Binder design against an ArsR family transcriptional regulator

The target was an ArsR family transcriptional regulator, or possibly one domain of it, with this sequence: MSGSDQLSAVFSALADPTRRAILAELADRDATVTELTAPLPISMPAVSRHLKALERAGLISRTRSGKLRMSRIEAAPLREAADWIERYRRFWDTSLTRLDAHLAAVQAAGRPTDRTTHGPAIPDRESPTKAHDKEN

The starting design was a 90-residue minibinder: SDEDLDALFAEFEDEEDEFFDEGDEELNRLLDEAWLSYGPEKDEATIRAAFARVAEYLRRNYPPEDAERGIRFIDRRAEILLAFLAARRQ

Structure prediction before any mutation:
């Protein structure tokens, strides 16, 4: 298993609420470990371990500024995760659902008969109320 | 100062990556306890006892050369915390 791809690493890193809180702070500004630790109920070494996990996942970079180490959020892996989630947008986007319903209604109005039932699994097993669960 | 603590911690993070980044959950728990033992209500004996538990764990669970390096690392951390505690009382 060659087996952890970058997307898996990103989602594994994001599964932790402390690491998400750290990323939220870094979205506003670059920061040192002390600055990131101040609002958190965990130790500075624990924050450091979370930062190393985020860095391994590519979600942050860490650079030296003099003797300090600054952490900065990296957008590209977040974009890849967002792109993966976006492929399923149609399952929750009511605007697209409403547009689809409107287009179906317009097409049905342009035909002489309007006995089309919704969906292949629904026509013969339909409940009349199920066809009107759509909002709009 | 916070800048001095950040700078020192940055130096120690490189050593921590080389020595402590294996996901040893018990070591991580003991390190967290030691660091969290710092506070205005804690005394030196409590802080030293917490770091002593880390040292004992390292001696029991790591090869001697690795344990020795780790113990020097945590001894420096313990002394930094004790110095910050003493300075706050001034």
């Amino acid at each position: 298993m060659s087996g952890s791809d970058q997307l898996s690493a990103v989602f594994s890193a994001l599964a932790d609420p402390t690491r998400r809180a750290i990323l939220a702070e870094l979205a506003d500004r670059d920061a040192t470990v002390t600055e990131l630790t101040a609002p958190l109920p965990i130790s500075m070494p624990a924050v450091s371990r979370h930062l190393k996990a985020l860095e391994r996942a590519g979600l942050i970079s860490r650079t030296r500024s003099g003797k300090l180490r600054m952490s900065r959020i990296e957008a590209a892996p977040l974009r890849e995760a967002a792109d993966w989630i976006e492929r399923y947008r149609r399952f929750w986007d009511t605007s697209l659902t409403r547009l689809d319903a409107h287009l179906a209604a317009v097409q049905a109005a342009g035909r002489p008969t309007d006995r089309t039932t919704h969906g292949p699994a629904i026509p013969d097993r339909e409940s009349p109320t199920k066809a009107h669960d759509k909002e709009n | 100062s916070d800048e001095d603590l950040d700078a020192l911690f940055a130096e120690f993070e490189d050593e921590e990556d080389e020595f402590f980044d294996e996901g040893d959950e018990e070591l991580n728990r003991l390190l967290d306890e030691a660091w969290l033992s710092y506070g205005p209500e804690k005394d030196e004996a409590t802080i030293r006892a917490a770091f002593a538990r880390v040292a004992e764990y390292l001696r029991r669970n790591y090869p001697p050369e690795d344990a020795e390096r780790g113990i020097r690392f945590i001894d420096r951390r313990a002394e930094i915390l004790l110095a910050f505690l003493a300075a706050r009382r001034q």

The site on the target included helical residues Val33, Thr34, Met44, Pro45, Ser48, Arg49, Lys52 and Arg56, strand residues Arg62, Arg64, Leu68 and Arg69, and loop residues Thr32, Ile42, Ser43 and Lys67. All structures and outcomes here were predicted by computation, and none was checked by experiment. Each design was made by mutating the incumbent, the best binder so far, and was compared with it. The first incumbent was the starting design, which could not be placed reliably on the target.

1. D32R reversed a charge in the binder's helix 2, where Asp32 had no assignable partner. Placed in the incumbent, it shifted predicted binding unfavorably and was dropped. The complex remained uncertain, so contacts offered no explanation.

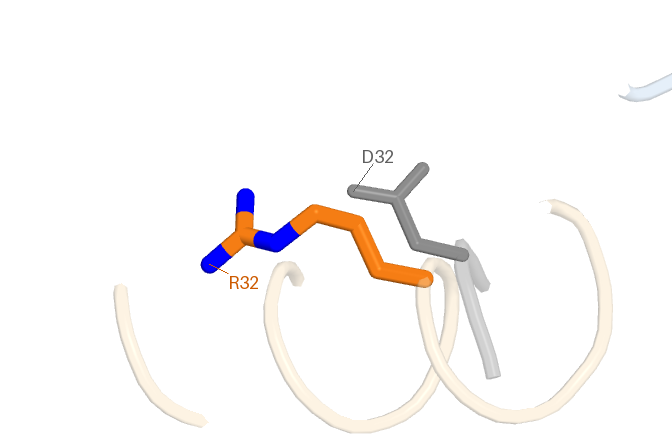
D32R, with the designs superimposed and no target residue near enough to draw; close-ups show old side chains in gray, new ones in orange and target residues in blue. Only one of the repeated predictions is pictured each time, with dashes for its possible hydrogen bonds; the discussion ignores those that don't recur across predictions.

2. A10V/D14L put larger or more hydrophobic side chains on helix 1, at positions with no established contacts. The change seemed to hurt predicted binding and was discarded. No dependable binding mode emerged, and the two mutations could not be judged separately.

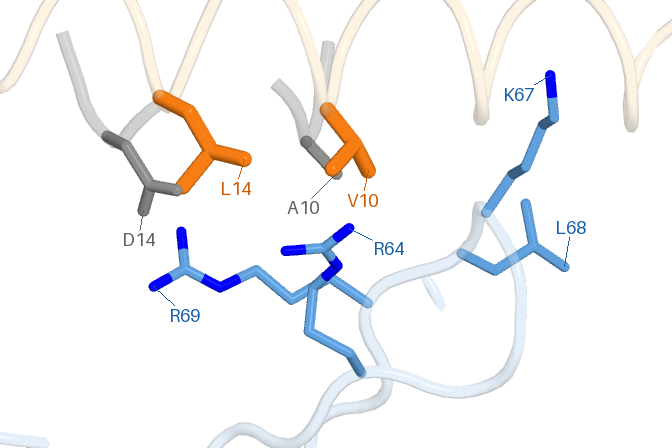
A10V/D14L with target Arg64, Lys67, Leu68 and Arg69.

3. D6A removed a carboxylate from helix 1, again with no known partner. Binding was expected to be weaker, so Asp6 stayed. The variant's position on the target was also unresolved, leaving the cause unclear.

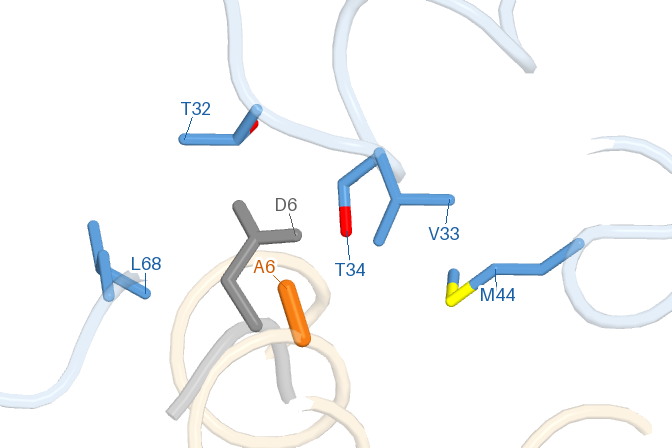
D6A with target Thr32, Val33, Thr34, Met44 and Leu68.

4. L5I/E16S/L31N changed two residues in helix 1 and one in helix 2, none with defined contacts. The computed verdict was improvement, and this design became the incumbent. It had a credible binding mode, in which Ile5 lay against target Met44, Ser16 grazed target Lys52 and Asn31 brushed target Pro45. The gain could not be assigned to any one mutation.

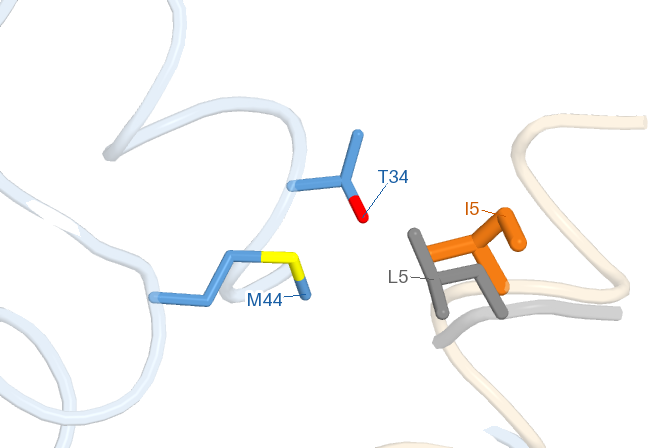
L5I with target Thr34 and Met44.

5. E22L replaced a binder loop glutamate that formed a salt bridge with target Arg56. It shifted predicted binding very unfavorably and was rejected. The binder no longer had a reliable placement. Leucine cannot pair with arginine's positive charge, which suggested that this bridge helped to anchor the complex.

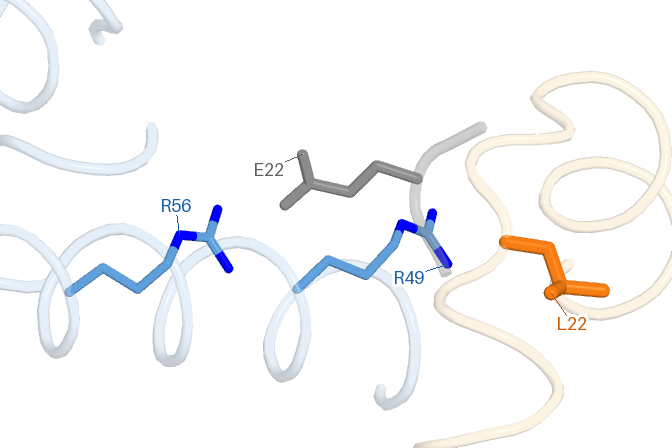
E22L with target Arg49 and Arg56, the designs superimposed.

6. N28H changed a helix 2 asparagine that rested against target Arg49. The change seemed to help predicted binding and was carried forward. His28 rested against the same arginine. Its flat ring may have offered a better packing surface, although the contacts alone did not explain the gain.

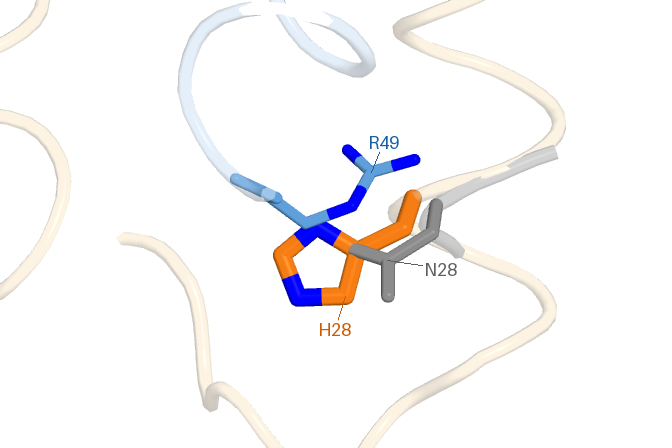
N28H with target Arg49.

7. F9M exchanged a helix 1 aromatic ring that sat against target Val33, Met44, Pro45 and Ser48. Binding was expected to be about the same, and Phe9 was retained. Met9 kept the hydrophobic partners but lost Ser48, while binder Phe12 reached target Pro45. This patch apparently accepted a flexible hydrophobic side chain as well as a ring.

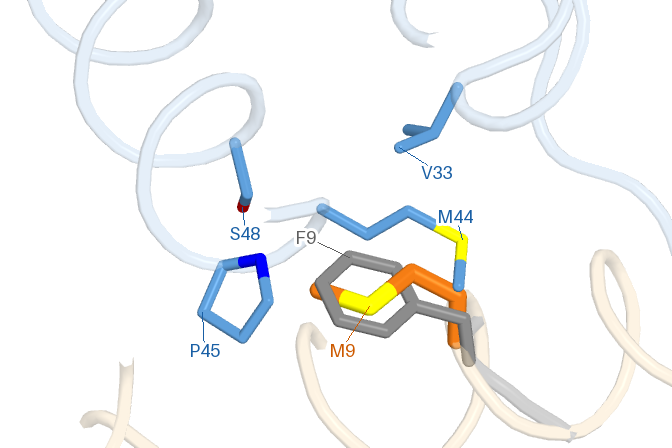
F9M with target Val33, Met44, Pro45 and Ser48.

8. I5L/R77T restored the original leucine in place of Ile5, which touched target Met44, and replaced a helix 4 arginine that had no lasting target contact. The predicted verdict was improvement, and both mutations entered the incumbent. Leu5 still touched Met44, Thr77 stayed off the interface, and binder Asp32 lost its packing against target Ser43. Leucine's preference for helices or the removal of a positive charge facing a basic target might have helped, but neither mutation was isolated.

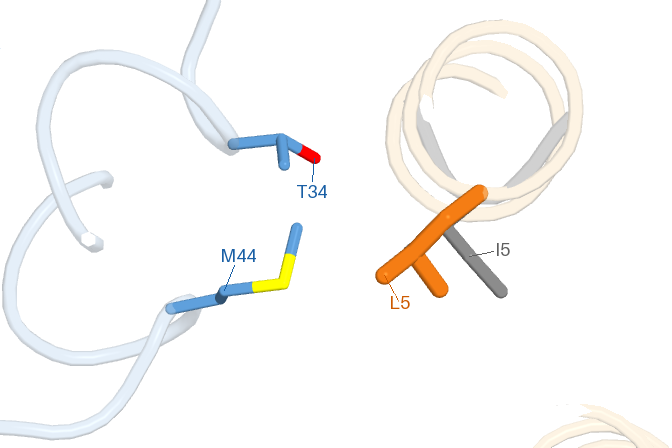
I5L with target Thr34 and Met44.

9. D32Y replaced the helix 2 aspartate, which in this incumbent hydrogen-bonded to target Ser43 and formed a salt bridge with target Arg49. It shifted modelled binding very unfavorably and was dropped. The variant could not be docked convincingly. Tyrosine has a hydroxyl, but it is bulky and uncharged, and probably could not serve both partners.

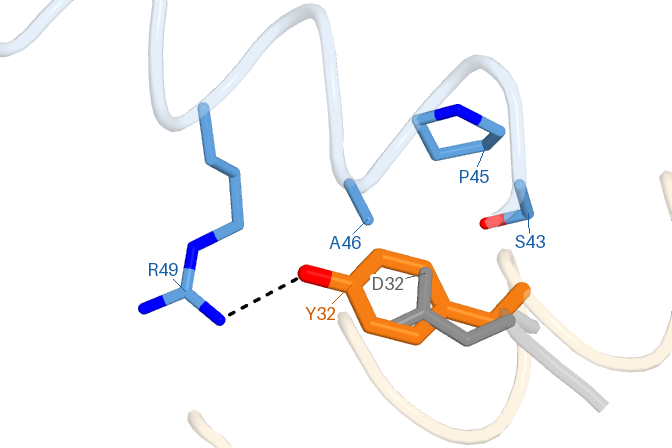
D32Y with target Ser43, Pro45, Ala46 and Arg49.

10. D32L put a smaller, nonpolar residue in place of the same link to target Ser43 and Arg49. The change seemed to hurt predicted binding badly, so Asp32 stayed. The binding mode again became uncertain. Since arginine, tyrosine and leucine had all fared worse, the likely requirement was a compact, negatively charged hydrogen-bond acceptor.

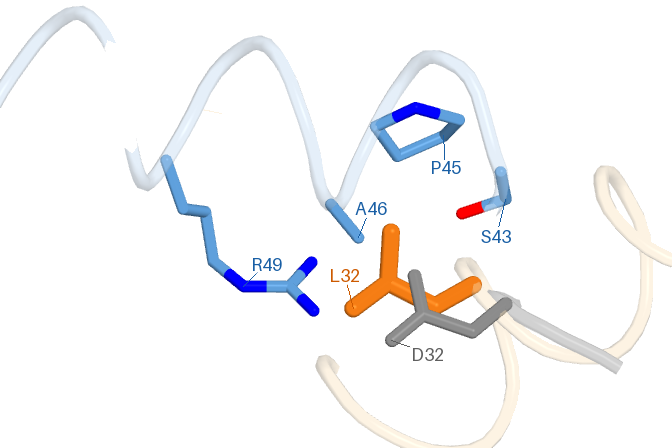
D32L with target Ser43, Pro45, Ala46 and Arg49, the designs superimposed.

11. F9W/W35L enlarged Phe9, which touched target Val33, Met44, Pro45 and Ser48, and shrank helix 2 Trp35, which covered target Met44 and Pro45. Binding was expected to be much weaker, and the pair was discarded. Trp9 kept the old partners, but Leu35 reached only Pro45. Binder Asp32 and Leu36 also lost their hydrogen bond and packing, respectively, with target Ser43. Helix 2 seemed to have loosened, whether from a smaller residue 35, crowding by Trp9, or both.

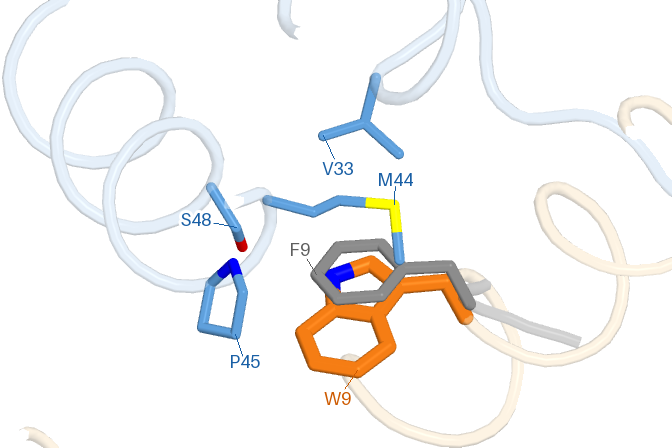
F9W with target Val33, Met44, Pro45 and Ser48.

12. D2Y/E3P/H28F changed Asp2, which lay against target Thr34, Glu3, which skimmed target Leu68, and His28, which rested on target Arg49. The computed verdict was impairment, and none was kept. Each new residue retained its partner and binder Leu5 gained contact with Thr34, but the bridge from binder Glu22 to target Arg56 disappeared. That loss, or the removal of two negative charges, may have mattered, though no single mutation could be blamed.

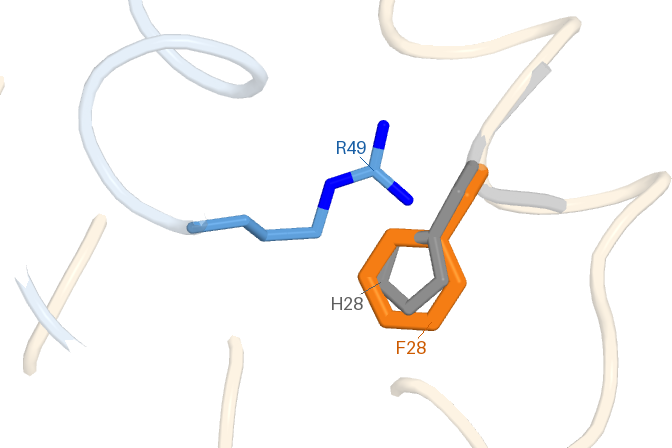
H28F with target Arg49.

13. E13G removed a helix 1 side chain that hydrogen-bonded to target Ser48 and formed salt bridges with target Arg62 and Arg69. It shifted predicted binding very unfavorably and was rejected. Gly13 merely grazed target Lys52, although binder Asp32 regained packing against target Ser43. Loss of the charged network was the likely cause, perhaps compounded by glycine's tendency to destabilize helices.

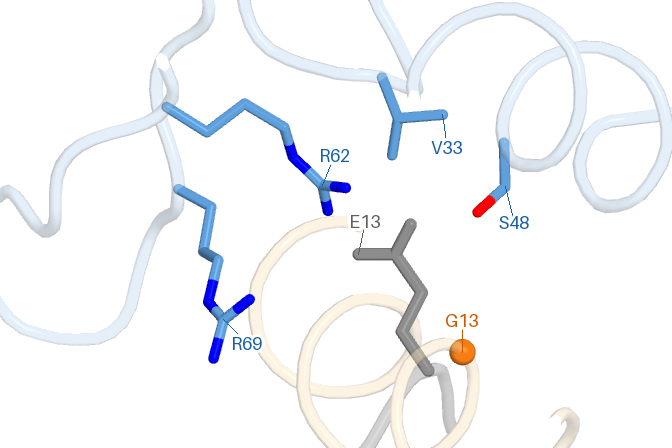
E13G with target Val33, Ser48, Arg62 and Arg69.

14. N31L/W35S replaced Asn31, which lightly touched target Pro45, and Trp35, which covered target Met44 and Pro45. The change seemed to hurt predicted binding severely and was dropped. No trustworthy complex remained. Serine could hardly cover the surface that tryptophan had, but the return of Leu31, present in the poorly placed early designs, might also have contributed.

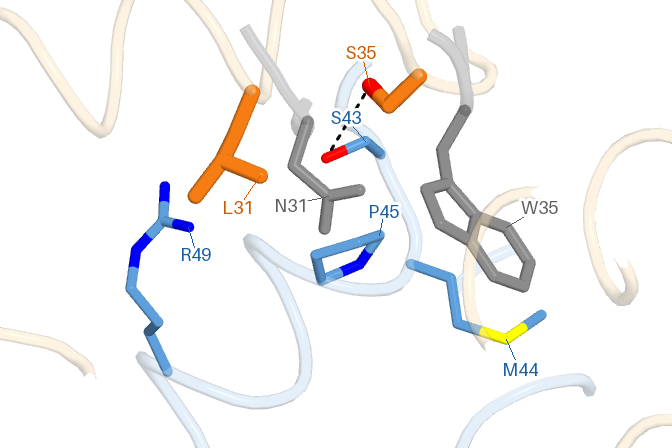
N31L/W35S with target Ser43, Met44, Pro45 and Arg49.

15. L5N put a polar amide where leucine packed against target Met44. Binding was expected to be weaker, so Leu5 stayed. Asn5 made no persistent contact, and binder Asp2 and Asp6 lost their hold on target Thr34, including Asp6's hydrogen bond to its backbone. Binder Phe12 and Asp32 gained packing against target Met44 and Ser43, respectively. A hydrophobic residue 5 apparently helped to seat the beginning of helix 1.

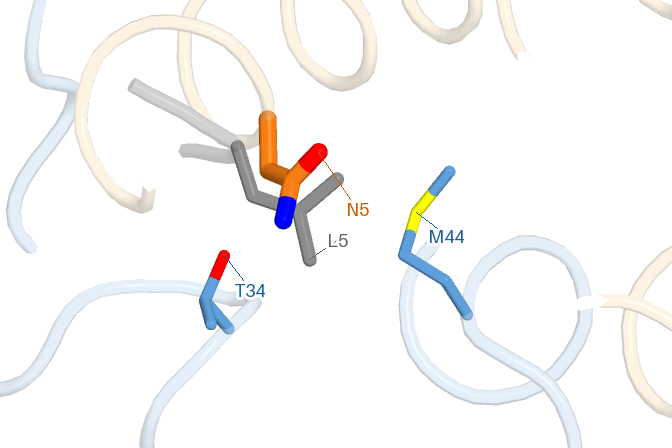
L5N with target Thr34 and Met44.

16. D14Y/L36Y replaced Asp14, which formed salt bridges with target Arg64 and Arg69, and Leu36, which lay against target Ile42 and Ser43. The predicted verdict was little or no change, and the incumbent stood. Tyr14 only brushed Arg64, while Tyr36 kept the old partners and added target Pro41. Extra packing may have offset the lost bridges, or both positions may simply have been tolerant.

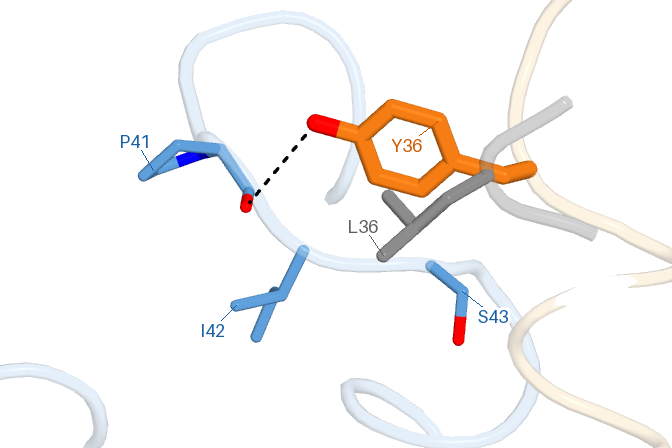
L36Y with target Pro41, Ile42 and Ser43.

17. L58V shortened a helix 3 leucine that had no sustained contact with the target. It shifted predicted binding very favorably and was kept. Val58 also stayed off the interface, and the only new contact was binder Asp32 packing against target Ser43. That contact had appeared in poorer designs too, so it did not explain the gain. An adjustment of the binder's internal packing was one possibility.

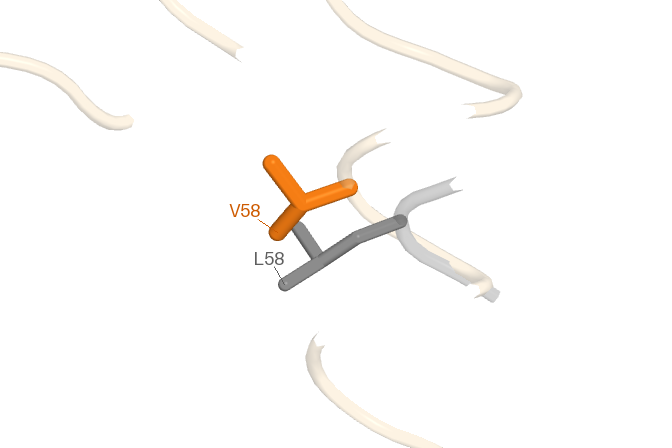
L58V, with no target residue near enough to draw.

Design 17 was the best overall, with a confidently modelled interface and far better predicted binding than the start. It carried E16S/N28H/L31N/L58V/R77T: SDEDLDALFAEFEDESDEFFDEGDEELHRLNDEAWLSYGPEKDEATIRAAFARVAEYVRRNYPPEDAERGIRFIDRTAEILLAFLAARRQ

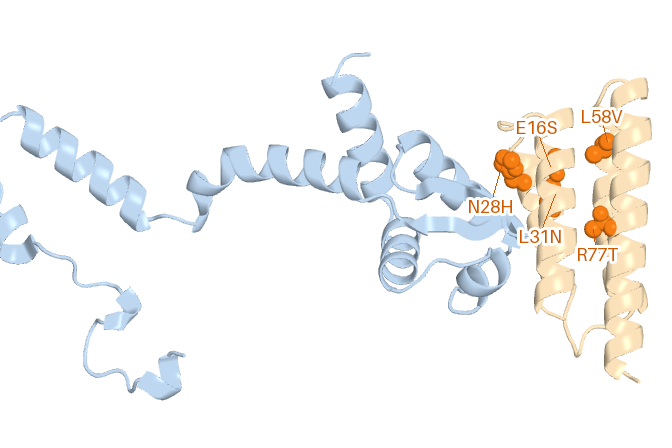
The final complex, with the target in pale blue, the binder in pale orange and side chains that differ from the start as orange spheres.

The predictions favored a binder that met this target's basic residues with carboxylates. The strongest evidence was for binder Glu13 against target Ser48, Arg62 and Arg69, binder Glu22 against target Arg56, and binder Asp32 against target Ser43 and Arg49. In the final model, binder Asp6 also hydrogen-bonded to target Thr32 and Thr34. Binder Asp14 and Asp17 paired with target Arg69 and Lys52, respectively, though Asp14 seemed more replaceable and Asp17 was never varied.

They also favored hydrophobic cover for target Val33, Met44 and Pro45. On the binder, this meant leucine or isoleucine at 5, phenylalanine or methionine at 9, and probably the large ring of Trp35, which was only changed alongside other residues. Histidine was preferred to asparagine at binder position 28, beside target Arg49, and valine to leucine at 58, away from the interface. The changes to avoid, by these predictions, were removing the acids at binder positions 6, 13, 22 and 32, making position 5 polar and, less certainly, shrinking Trp35.